Researcher: A site that mixes charged and nonpolar side chains poses a chemical problem: a binder must cover the oily parts without stranding charges away from water. Here it lies on an ArsR family transcriptional regulator from Actinomycetes, and the binder is a nanobody.

Target: MVDVFRALDDETRRLILDGLAERDGQTLFEICTMLTTRHGVGSSRQAISQHLAVLEDAGLVASERRGRTKVHHFNREPLAAIARRWPLTEEKPP

Starting nanobody: QVQLVESGGGLVQAEGSLRLSCLVSGDIDFINYMGWYRQAPGKQREFVARIFNSGITNYADSVRGRFTISKDNSKKTLYLQMGSLQPEDTAVYYCRLNTLFSYWGQGTQVTVSS

In silico complex, binder last:
């Protein structure tokens, strides 16, 4: 079991999130294809499945079944919570 | 302080049912998901089920179709309905509150006799 910060501390997991940010709701096969064709990542399907399990445990990915397939969604809520805590520019002085 | 208190465990015969509850209390500013994990003697703690704010649920393959996770936001309570229980489901069951970090309950024992 890992938290969001540990889950983000891996290049492949960040590339997975980047891919889901561009197109949400991907299967494991689609994610593996995206990593290979766009980023040259040659990790096995099993290794990518393990990365997805880490992202799901941290709550950065939510998966659901659509018929016989499993699709993966980027859950951005933890990132929004971080940004709300230390906003960059939107604070109004009193 | 955030506290999670599980209840509803006990001894049940195989094929029986139990409903676990987890009462959440304390000052919580962000909840990402809530979930159930379990640990049998001599084994690592394993994922059972989780429910996101969106309503999306995930289940371990070993419990899919037999267990149902749900929550009642007005009561700040997470539930796990466990059906068709088998001796392999014997474990201490833990409630987890996932924020940017994790909070855990103390666990409730479930024992399934054959």

Modeller: Every structure and binding outcome here is a computer prediction, not a measurement. Numbering is sequential along each chain, without an antibody scheme. Each trial alters the incumbent, the best binder so far.

Researcher: Binder F52, in CDR2, rests on target G59 and A62. With F52K alone, would binding stay the same?

Modeller: No, predicted binding drops sharply, and no reliable pose emerges. Those small target residues probably suit a flat ring better than a flexible, charged chain.

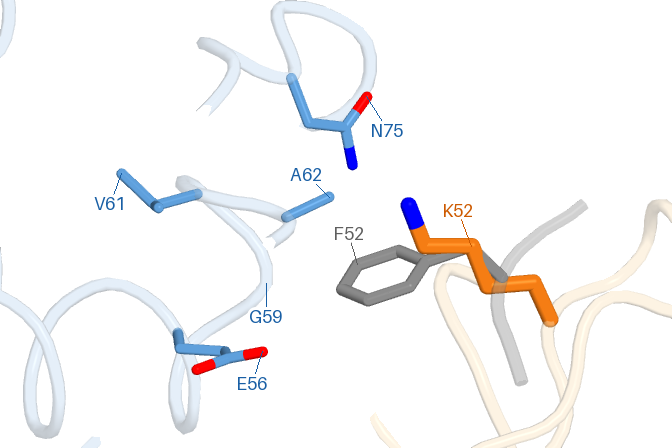
F52K is shown near target G59, V61 and A62, with the old side chain gray, the new one orange and target residues blue. Here and below, any dashes link polar atoms that lie close in one sampled model; the description keeps to bonds found in a majority of the models.

Researcher: R96, in CDR3, forms a salt bridge and a backbone hydrogen bond with target D57. How does R96H compare?

Modeller: It falls short of the incumbent in predicted affinity. Histidine lies against target M1 and loses both links, probably being too short and mostly uncharged.

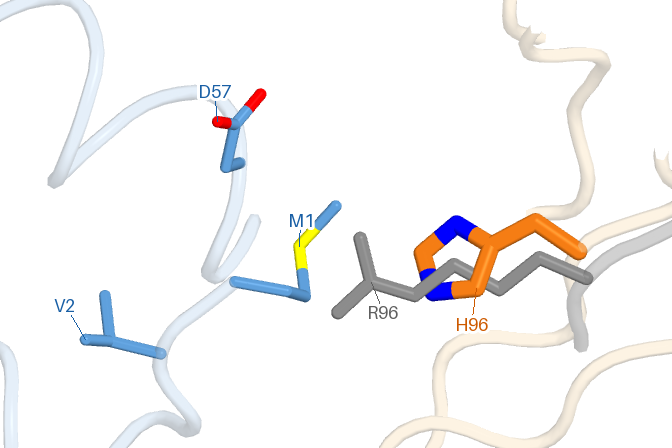
R96H appears with target M1, V2 and D57.

Researcher: N32, in CDR1, hydrogen-bonds to target N75 and the G59 backbone, and touches P78. Is N32F predicted to strengthen or weaken binding?

Modeller: To strengthen it, so it becomes the incumbent. The ring meets target V4, E77, P78 and A81, while binder F52 gains target V61. Covering this largely nonpolar patch apparently outweighs the lost hydrogen bonds.

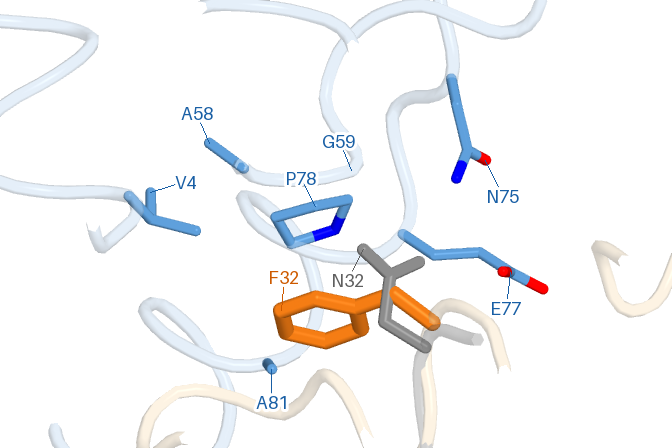
N32F is shown among target V4, E77, P78 and A81.

Researcher: Y33, in CDR1, touches target D57 and G59, bonding to the D57 backbone. N98, in CDR3, grazes target D57 through G59. Is binding lower or higher after Y33W+N98I?

Modeller: Lower, the prediction says. Tryptophan adds a hydrogen bond to the target E56 backbone but leaves G59, and isoleucine makes little contact. Binder R50 loses its salt bridge to target E56. Extra bulk may disturb the fit, though neither substitution is isolated.

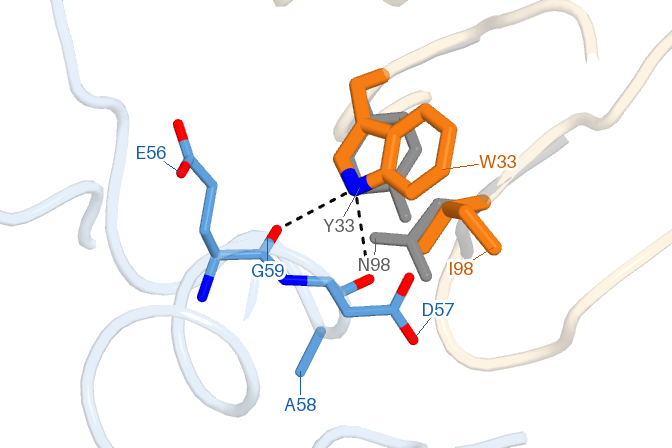
Y33W+N98I appears beside target E56, D57, A58 and G59.

Researcher: D29, in CDR1, has no stable contact, while R96 holds target D57. Is D29E+R96H an upgrade?

Modeller: No, a predicted downgrade. E29 finds no partner, and H96 again trades target D57 for M1. Since R96H hurts alone, it is the likely cause.

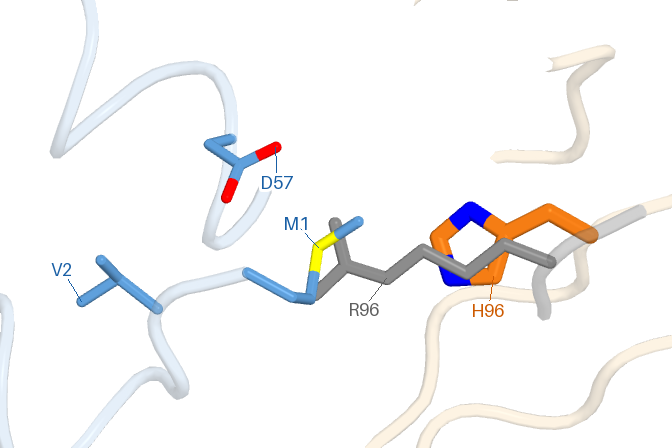
R96H is drawn with target M1, V2 and D57.

Researcher: Beside the unengaged D29, F30 lies on target E77, A80, A81 and R84. How does D29E+F30N change affinity?

Modeller: Predicted affinity is about unchanged, so the incumbent stays. E29 remains free, while N30 touches target A81 and hydrogen-bonds to R84, perhaps offsetting the lost ring.

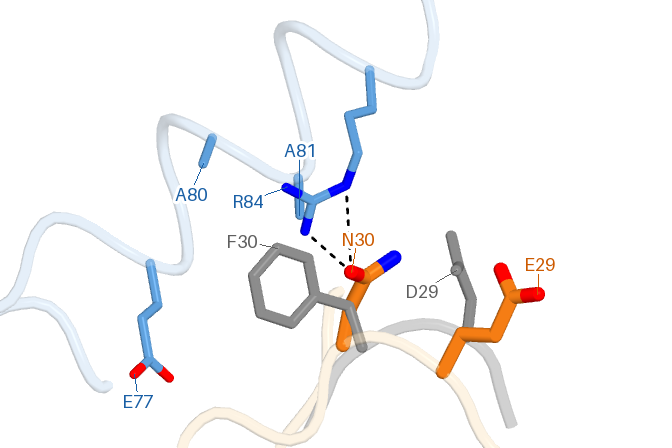
D29E+F30N is shown with target E77, A80, A81 and R84.

Researcher: T57, in CDR2, skims target S63, and F101, in CDR3, skims target R85. Would T57Y+F101Y leave binding the same?

Modeller: No, predicted binding increases, and both are carried forward. Y101 sits against target R85 and hydrogen-bonds to it, Y57 only brushes target S63 and E64, and binder I56 gains target H73. Either substitution could be responsible.

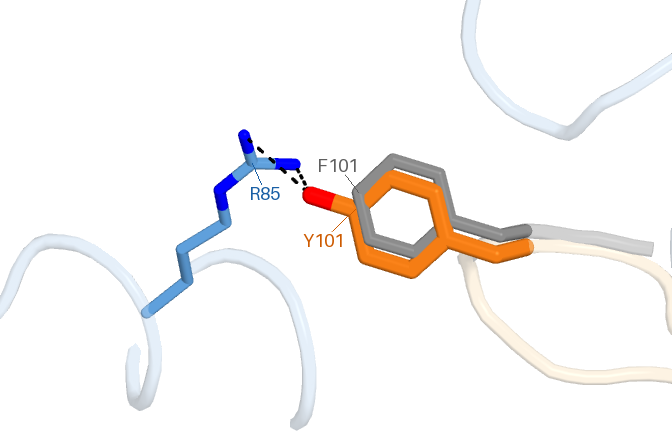
F101Y appears beside target R85.

Researcher: F52 covers target G59, V61 and A62, and Y101 holds target R85. How does F52D+Y101V compare with the incumbent?

Modeller: It falls far short in the prediction. D52 scarcely reaches target A62, V101 has no lasting contact, and binder I56 loses target A62 and H73. Given F52K, charge on that nonpolar patch is suspect, though valine may contribute.

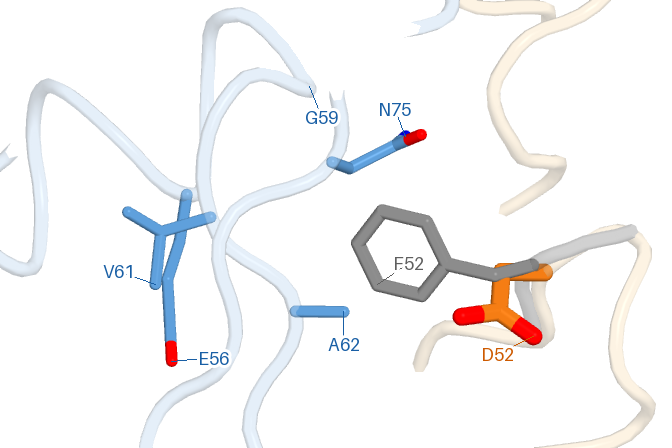
F52D is shown near target G59, V61 and A62.

Researcher: I31, in CDR1, only grazes target E77. Is I31P predicted to strengthen or weaken binding?

Modeller: Neither, so it is not kept. Proline grazes the same residue, and binder F32 adds target G59. This side chain seems to contribute little.

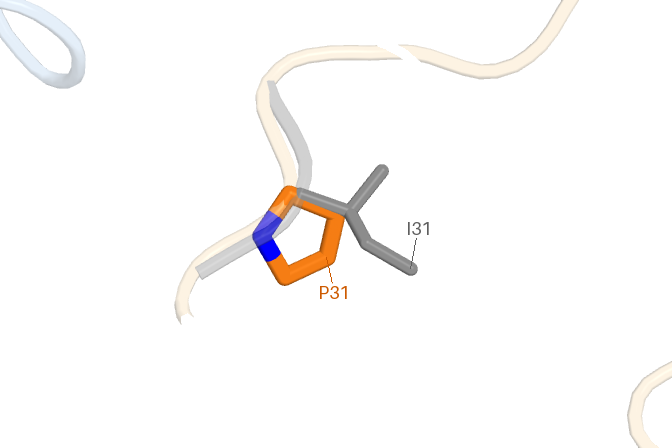
I31P is shown with no target residue close enough to draw.

Researcher: F32 contacts target E77, P78 and A81, while L100, in CDR3, contacts target F5, A81 and I82. Is binding lower or higher after F32Y+L100I?

Modeller: Much lower, as modelled. Y32 keeps those contacts and touches target V4, but I100 retains only target F5. Isoleucine's earlier branch may shorten its reach, or tyrosine's hydroxyl may be awkward to bury; the pair cannot tell us which.

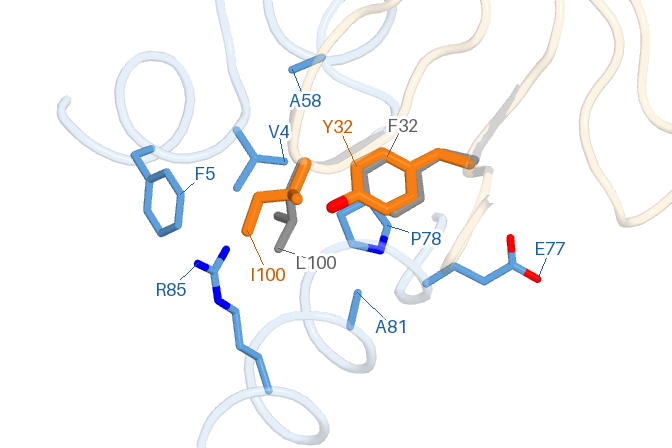
F32Y+L100I appears among target V4, F5, E77, P78 and A81.

Researcher: F32 has those same partners, and N58, in CDR2, hydrogen-bonds to target E56 and S63, including the S63 backbone. Is F32I+N58H an upgrade?

Modeller: No, a large predicted downgrade. I32 touches target G59 and P78 but misses E77 and A81, and H58 loses the hydrogen bonds. Binder N53 also releases target E77. Poorer coverage and lost polar pairing could both matter.

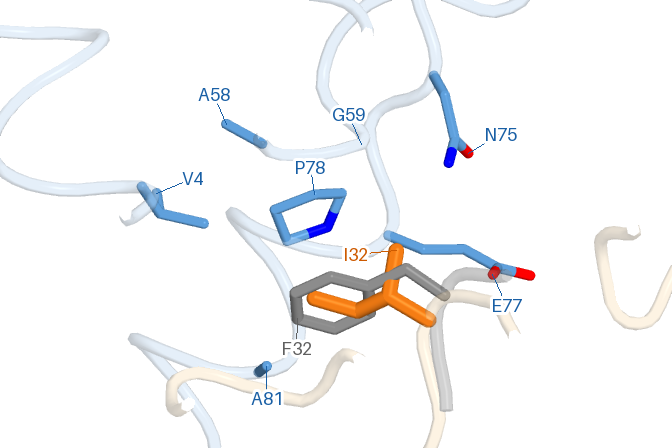
F32I is drawn with target G59, E77, P78 and A81.

Researcher: I31 grazes target E77, and N98 now hydrogen-bonds to the target D57 backbone. How does I31P+N98V change affinity?

Modeller: It raises predicted affinity, giving a new incumbent. P31 still grazes target E77, and V98 lightly touches target D57 and A58. As I31P alone is neutral, valine probably supplies the gain, perhaps together with proline. The contacts don't explain it: binder R50 even loses a salt bridge to target D57, and R96 its backbone bond there.

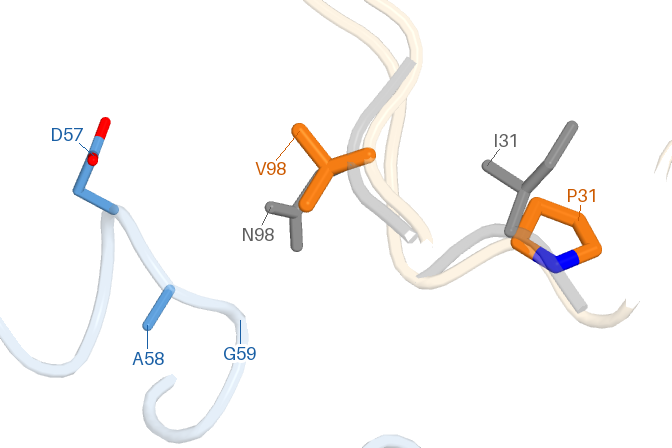
I31P+N98V is shown with target D57, A58 and G59.

Researcher: In this incumbent, Y101 only brushes target R85. Would Y101F leave binding the same?

Modeller: Yes, predicted binding barely moves, and tyrosine stays. Phenylalanine brushes target R85 too, so the hydroxyl seems dispensable here.

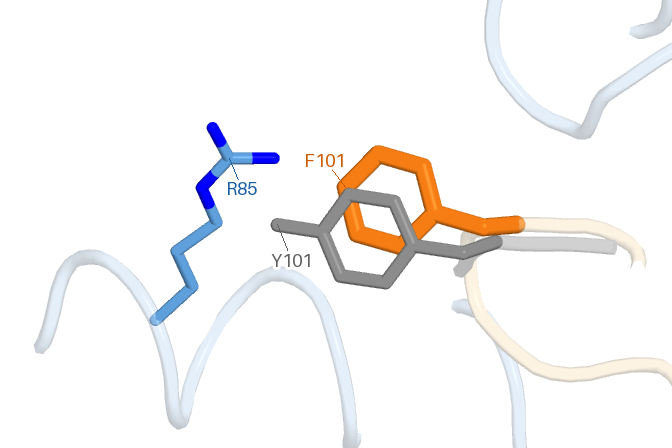
Y101F appears next to target R85.

Researcher: R50, in CDR2, leans on target E56 and forms a salt bridge with it. How does R50N compare?

Modeller: Its predicted affinity is below the incumbent's. Asparagine hydrogen-bonds to target E56, but binder N58 loses its bonds to E56 and the S63 backbone. Arginine probably both pairs the charge and supports its neighbour.

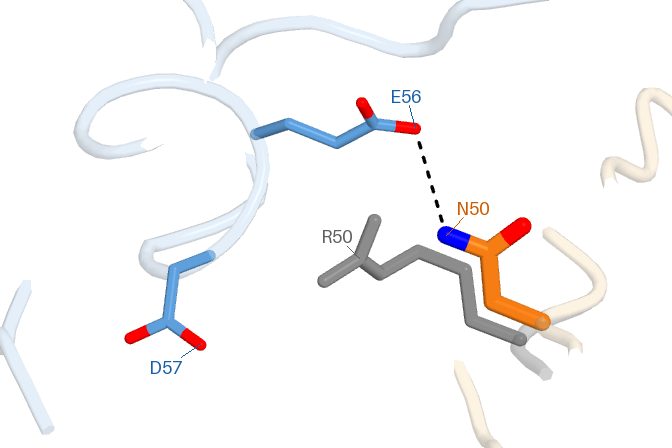
R50N is shown with target E56 and D57.

Researcher: D29 now forms a salt bridge with target R84, and F30 covers target E77, A80, A81 and R84. Is D29K+F30M predicted to strengthen or weaken binding?

Modeller: Neither, so the incumbent stands. K29 has no steady partner, and M30 hardly touches target R84. These contacts seem expendable, perhaps because they are exposed to water.

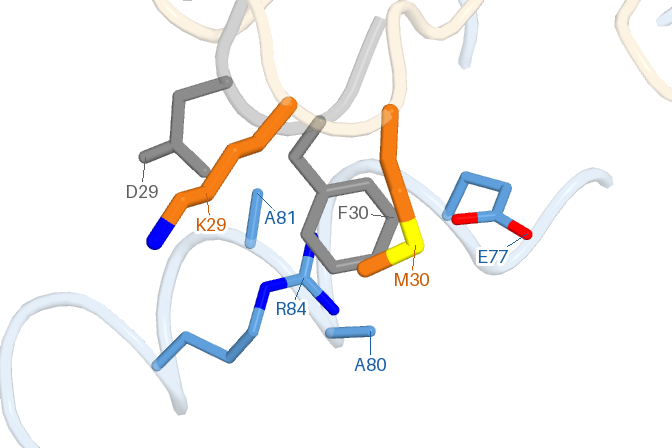
D29K+F30M appears with target E77, A80, A81 and R84.

Researcher: F52 spans target E56, G59, V61 and A62. Is binding lower or higher after F52N?

Modeller: Far lower in the prediction, with no dependable pose. Even a neutral polar group does poorly, suggesting that the ring's nonpolar surface is what counts.

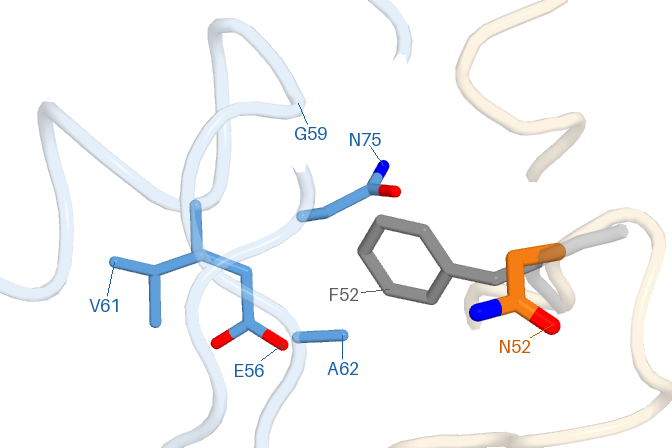
F52N is laid onto the earlier design's pose, near target E56, G59, V61 and A62.

Researcher: Which design is best overall?

Modeller: The one carrying I31P+N32F+T57Y+N98V+F101Y. It is predicted to bind far better than the start, with a confidently modelled interface.

Final nanobody: QVQLVESGGGLVQAEGSLRLSCLVSGDIDFPFYMGWYRQAPGKQREFVARIFNSGIYNYADSVRGRFTISKDNSKKTLYLQMGSLQPEDTAVYYCRLVTLYSYWGQGTQVTVSS

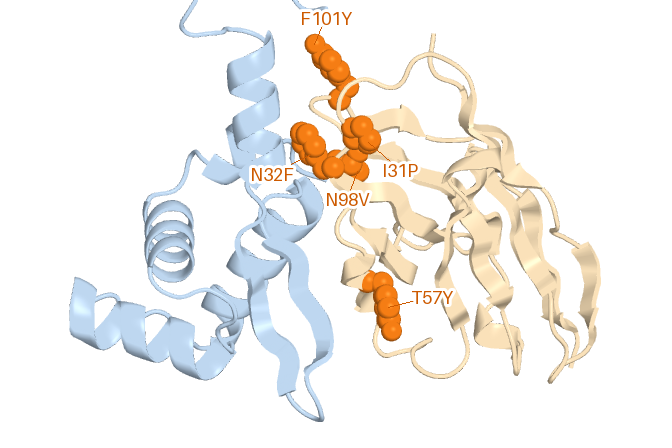
The final complex shows the target in pale blue, the binder in pale orange and the changed side chains as orange spheres.

Researcher: What does this target want from a binder?

Modeller: The predictions favor phenylalanine at binder 52, over target G59, V61 and A62, and at binder 32, against target V4, P78 and A81. They favor arginines at binder 50 and 96, facing target E56 and D57, and probably valine at 98. Binder Y33, N58 and L100 look worth keeping, as does Y57, though each is changed only in a pair. Binder 29 through 31 appear tolerant, and either phenylalanine or tyrosine serves at 101. Above all, the predictions argue against charged or small polar residues at 52, and against shortening or neutralizing either arginine.